A binder for this site on an E3 ubiquitin-protein ligase from fireflies (Lampyridae) has to cover a surface made mostly of loops, where greasy side chains lie among charged groups and exposed backbone. The problem is to bury the nonpolar parts without leaving the polar ones short of partners.

Target sequence: MVSIKCKRCRNSILGNGECATLINAHGVKGSNEPQSCSSILEENLFYIDEEQLPDWIHSIVVDAHWSKGKLNCPHCKARIGSFDFVSGVKCACDEYILPPVHIINSKVDIIRL

Starting binder: QNYIKILIKRFILMSKSQAKKLKGDKSLSRKEKIKEFKKFLIFKLKILINKIEEYLESKIKKQ

The binder has 63 residues and meets the target with two helices. Nothing here is measured: the structures are computed, and the effect of each mutation is inferred from how a predictive model rates the interface. Each round mutates the parent, meaning the best binder so far.

The first round is K62R. Binder K62, on helix 2, forms a salt bridge with target D94. Against the parent, K62R is predicted to leave binding about unchanged. The arginine keeps the charge but finds no steady partner, so the bridge probably contributes little. The lysine stays.

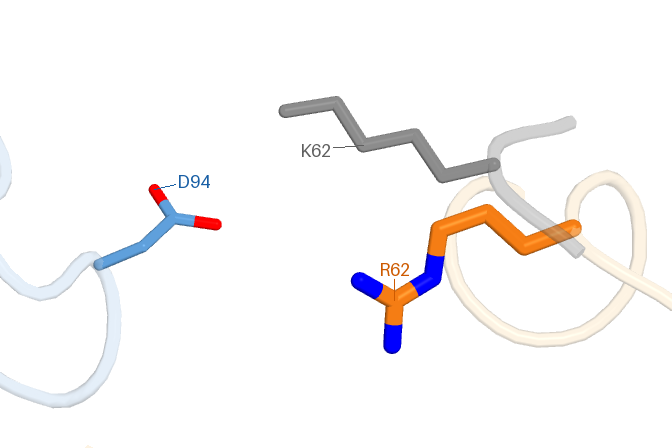
K62R beside target D94, with the old side chain in gray, the new one in orange and target residues in blue. These views use one predicted model apiece and draw its polar contacts as dashes; only those that persist from model to model count as bonds in the text.

Next is L13F on helix 1, where the leucine lies against target E50, E51 and W66. Checked in silico, it looks like an upgrade. The phenylalanine keeps the same neighbors, and its broad ring probably covers the tryptophan and the glutamate stems better. Binder M14 also reaches target F85 and binder Q18 hydrogen-bonds to target W66, although helix 2 loses some bonds to the target backbone. L13F joins the parent.

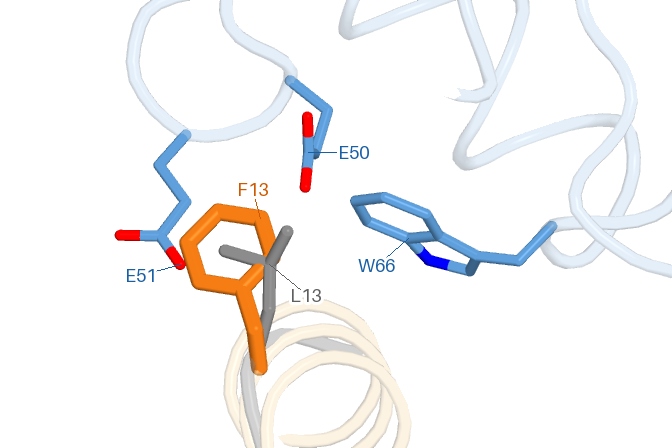
L13F with target E50, E51 and W66.

In N2T+R10A, both mutations fall on helix 1. Binder N2 rests on and hydrogen-bonds to target Y96. Binder R10 pairs with target E50, bonds to the backbone of I97 and L98, and lies against I97 and P100. This variant is predicted to bind far more weakly and is dropped. The model cannot place it reliably. Alanine can replace none of the arginine's polar interactions, a plausible cause, though N2T may contribute.

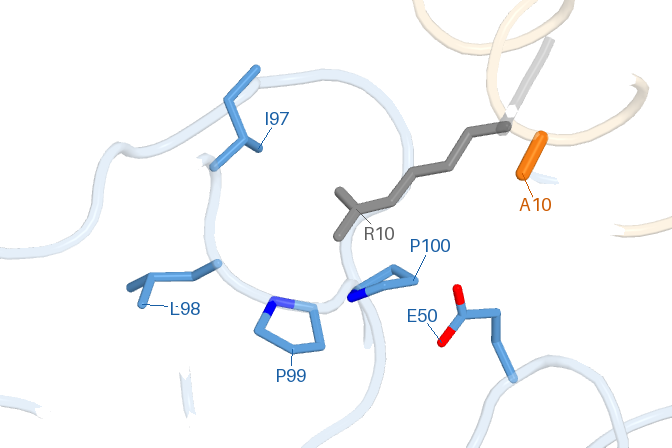
R10A with target E50 and I97 through P100.

M14F+K21V alters the methionine touching target W66 and F85, and the lysine that lies on target V62 and pairs with D63. The pair is predicted to leave a far poorer binder, and the parent stands. With no trustworthy pose to inspect, crowding by the rigid ring and loss of the lysine's charge are both possible explanations.

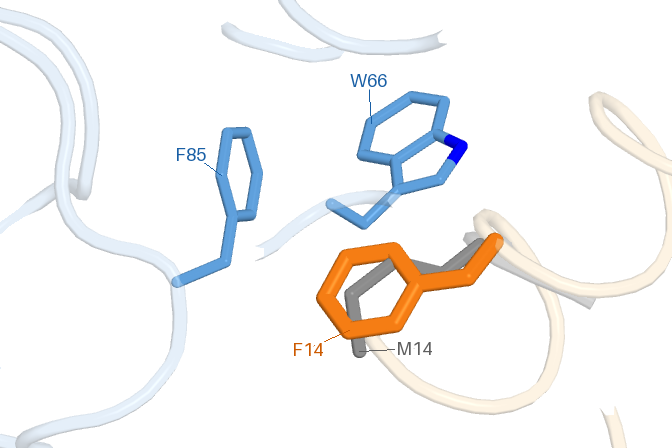
M14F with target W66 and F85.

Y3W+R10A combines a change at the same arginine with one at binder Y3, which contacts target K90 and I97 and makes a backbone-to-backbone hydrogen bond with E95. In silico it looks like a severe downgrade and is discarded. Again no dependable complex emerges. Suspicion falls on the recurring R10A, but the tryptophan is not cleared.

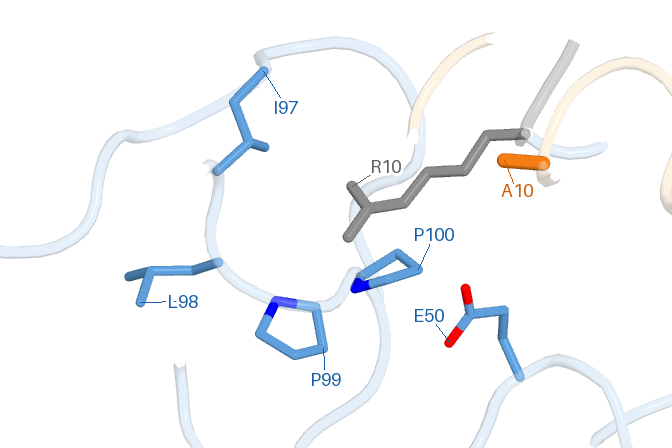
R10A against target E50, I97, L98, P99 and P100.

M14Q+Q18N replaces the methionine by target W66 and F85 and shortens the glutamine that hydrogen-bonds to W66. The variant is expected to bind much more weakly and is not kept. Its placement is uncertain. An amide at binder position 14 probably suits the aromatic patch poorly, and asparagine may fall short of the tryptophan.

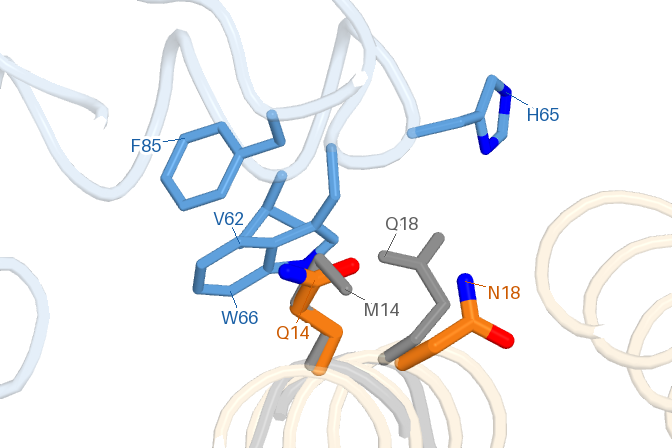
M14Q+Q18N with target V62, H65, W66 and F85.

S17Q+K44H involves both helices. Binder S17 hydrogen-bonds to target H58 and touches W66, while binder K44 bonds to the backbone of W66. Against the parent, the pair is predicted to give a better binder. Q17 keeps the serine's contacts, and H44 lies against target W66 while bonding to the backbone of H65. Fuller enclosure of the tryptophan may explain the gain, though neither mutation is isolated. Meanwhile binder R10 trades target E50 and I97 for F85, which suggests that its salt bridge is dispensable. Both mutations carry forward.

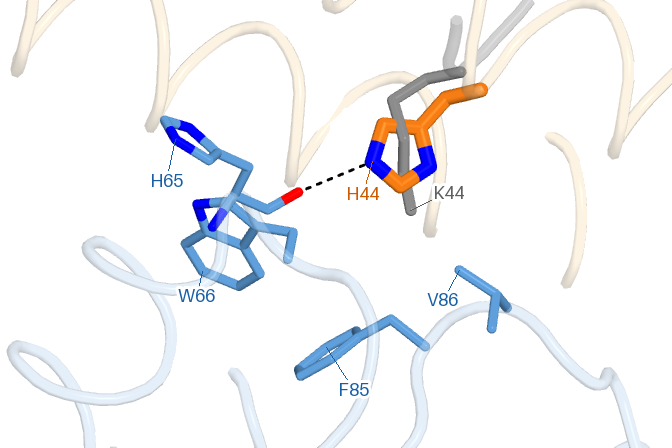
K44H with target H65, W66, F85 and V86.

M14I+S58E changes the methionine on target W66 and F85, along with a helix 2 serine that only grazes target K90. Computationally, this looks like an upgrade. I14 holds the same aromatic contacts and binder E58 forms a salt bridge with target K90, while binder Q17 loses its bond to target H58. Either the new charge pair or a snugger fit of the branched isoleucine could be responsible. Both enter the parent.

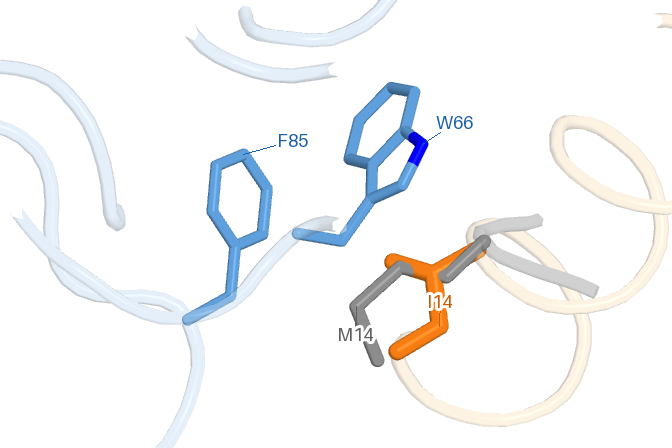
M14I with target W66 and F85.

N2S+I47V trims the asparagine now resting on target E95 and the helix 2 isoleucine on target V86. The variant is predicted to bind about as well as the parent, which is retained. S2 has no stable contact and V47 still reaches target V86, so both positions seem to tolerate a smaller residue.

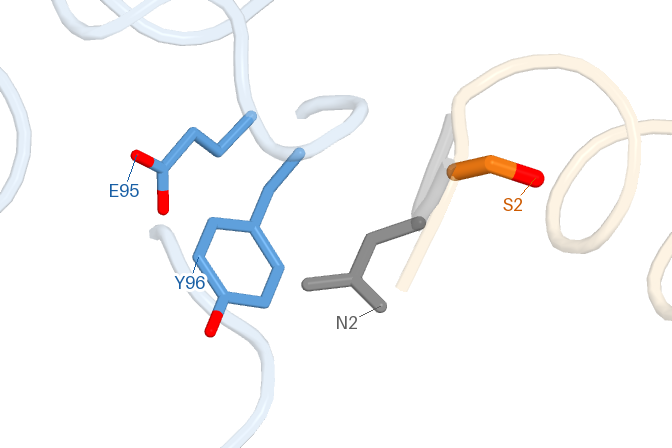
N2S with target E95 and Y96.

In R10L+F40Y, the outgoing arginine lies against target F85 and P100 and bonds to the L98 backbone. The phenylalanine, on helix 2, covers target H65 and W66. The pair is predicted to leave a far poorer binder and is rejected. L10 retains only target F85, Y40 keeps the old ring's neighbors, and binder H44 loses contact with target W66. The missing polar tip at position 10 may be the cause, or the added hydroxyl may disturb the packing around the tryptophan.

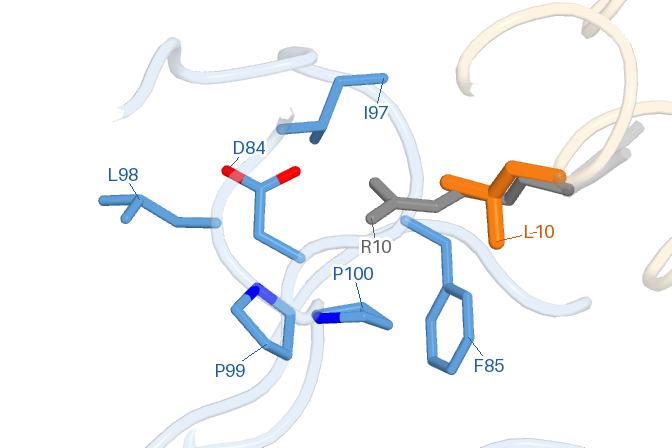
R10L with target D84, F85 and I97 through P100.

R10A+K62Q removes that arginine together with the lysine paired with target D94. Checked in silico, it looks like a large downgrade, and the parent stays. Neither new residue holds a steady contact. Since K62R gives up the same bridge at no evident cost, R10A is the likelier cause.

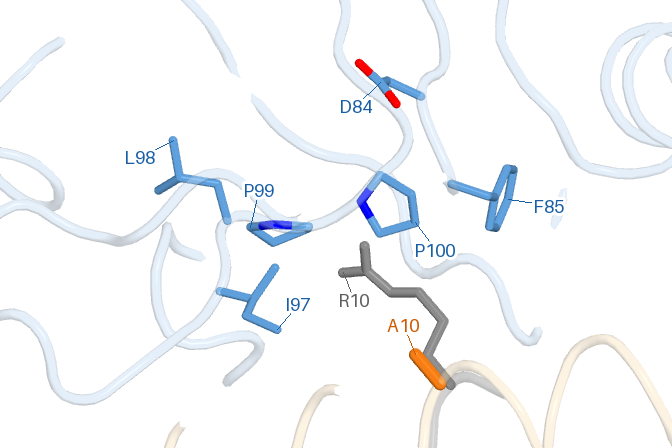
R10A with target D84, F85 and I97 through P100.

Q17E+K21R swaps the binder residues resting on target W66 and V62, respectively. This variant is modelled as an equally effective binder and is not adopted. Both contacts persist, which suggests that they depend more on the side chains' carbon stems than on their end groups.

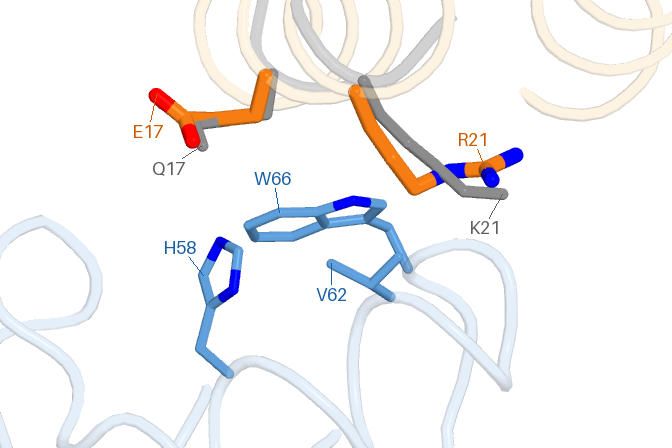
Q17E+K21R with target H58, V62 and W66.

R10Q+K51N changes the arginine at target F85, L98 and P100, and a helix 2 lysine that touches target S87 and bonds to its backbone. Against the parent, it is predicted to improve binding. Q10 settles against target F85 and I97, and N51 bonds to the V86 backbone. Binder N2 gains a bond to the target E95 backbone, while binder Y3 and Y55 gain contacts with target G88 and K90. Position 10 therefore need not be positive. Given the alanine and leucine variants, length plus a polar end may be what counts, although Q10 shows no hydrogen bond to the target and shares the credit with N51. Both are kept.

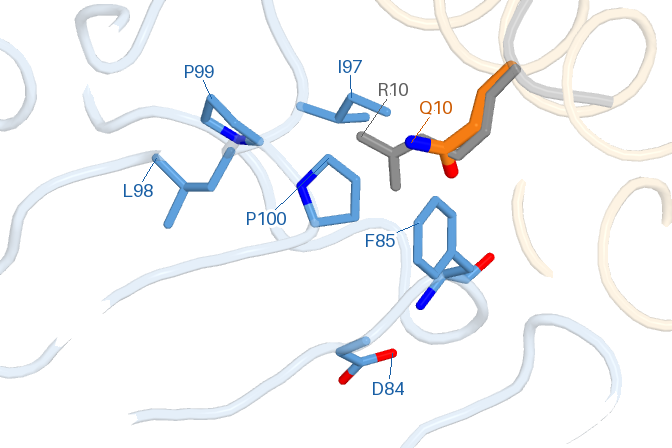
R10Q with target D84, F85 and I97 through P100.

I14W+Q17I replaces the isoleucine on target W66 and F85 and the glutamine on W66. In silico it looks like a steep downgrade and is set aside. No reliable pose results. As with M14F, a ring at binder position 14 may be too bulky, but each ring comes with a second mutation that could be at fault.

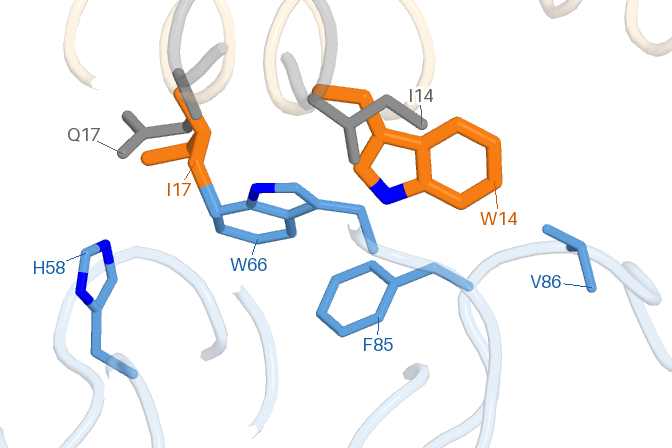
I14W+Q17I with target H58, W66, F85 and V86.

Q17F changes the glutamine on target W66 by itself. The variant is predicted to be a weaker binder, so Q17 remains. The ring reaches target H58 as well as W66, but binder Q10 loses target I97 and binder N2 loses its bond to the E95 backbone. Extra bulk here may shift helix 1 at the expense of its N-terminal contacts.

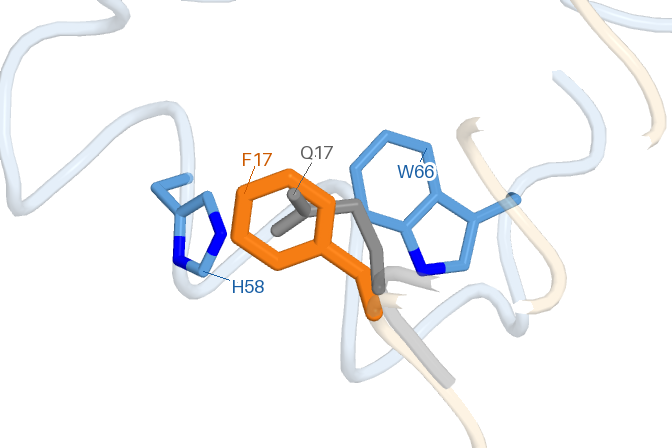
Q17F with target H58 and W66.

Y55W enlarges the helix 2 tyrosine that leans on target K90. It is predicted to leave binding essentially unchanged and is not carried forward. The tryptophan makes no lasting contact, so this position is probably peripheral.

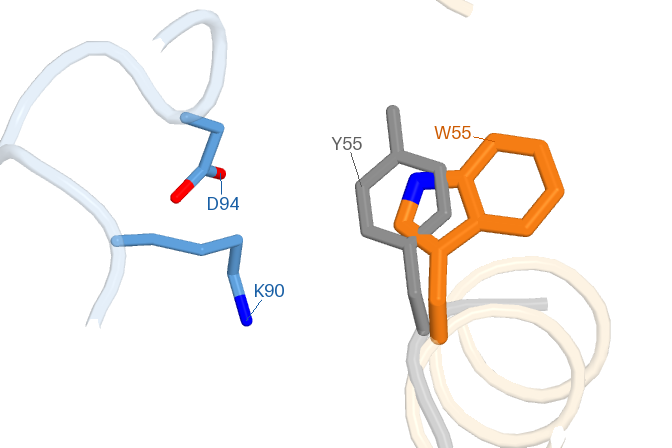
Y55W with target K90 and D94.

Y3R replaces the tyrosine that touches target G88, K90 and I97 and bonds to the backbone at G88 and E95. Computationally it looks like a wash, and the tyrosine stays. The arginine lies along target K90, E95, Y96 and I97, with its charge close to that of K90. Binder Q17 regains its bond to target H58, while binder Q10 loses target F85 and I97. These gains and losses may cancel.

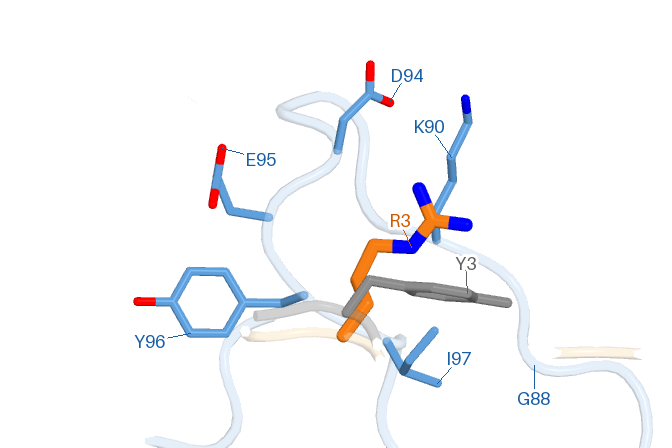
Y3R with target G88, K90 and D94 through I97.

I47F+N51L alters the isoleucine on target V86 and the asparagine bonded to that residue's backbone. The variant is expected to bind about equally well, leaving the parent in place. F47 still touches target V86, and L51 rests on S87 and G88. Nonpolar contact may make up for the lost hydrogen bond.

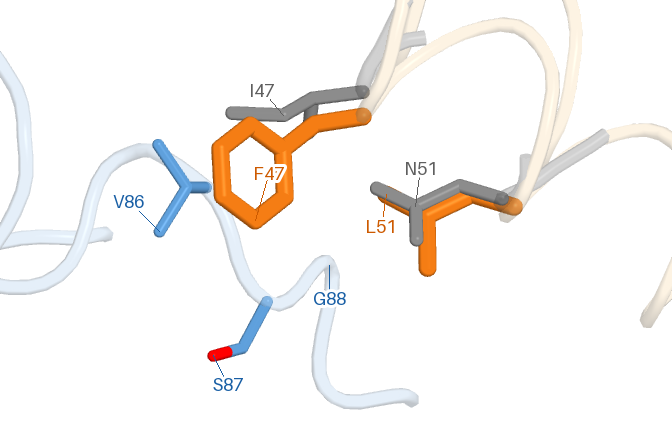
I47F+N51L with target V86, S87 and G88.

N51Y changes only the asparagine bonded to the target V86 backbone. Against the parent, it is predicted to give a far poorer binder and is dropped. The tyrosine bonds to the backbone of target V86 and S87 and covers V86 through G88, yet the N2, Y3 and Y55 contacts gained with R10Q+K51N disappear. Since lysine, asparagine and leucine are all accommodated, the large rigid ring probably pushes neighboring parts of the binder off the target.

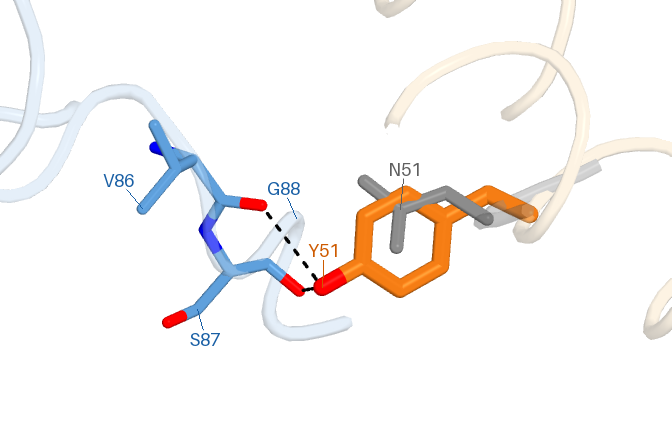
N51Y with target V86, S87 and G88.

The best design overall is R10Q+L13F+M14I+S17Q+K44H+K51N+S58E. It has a confidently modelled interface and is predicted to bind far better than the starting binder.

Final sequence: QNYIKILIKQFIFISKQQAKKLKGDKSLSRKEKIKEFKKFLIFHLKILINNIEEYLEEKIKKQ

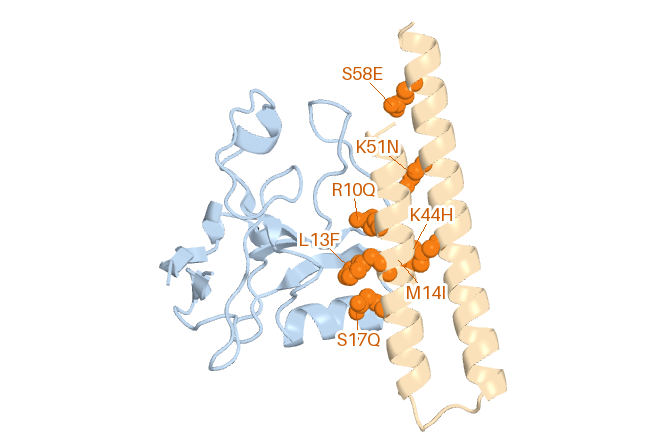
The final complex, with the target in pale blue, the binder in pale orange and the side chains that differ from the start as orange spheres.

The predictions favor a binder that surrounds target W66 and covers F85 and I97. Around the tryptophan, they favor phenylalanine at binder position 13, the one gain traced to a single mutation, along with an aliphatic residue at 14, a polar one at 17, and F40 and H44 on helix 2. Position 10 does best with a long, polar-ended side chain such as glutamine or arginine. Binder Y3, I6 and L7 cover target I97, N51 meets the backbone of the V86 loop, and E58 complements target K90. Binder positions 2, 3, 47, 55 and 62 tolerate at least some substitution.

The clearest things to avoid are phenylalanine at 17 and tyrosine at 51, which add local contacts yet lower predicted binding. On evidence from paired mutations only, the predictions also disfavor alanine or leucine at 10, and an aromatic ring or glutamine at 14.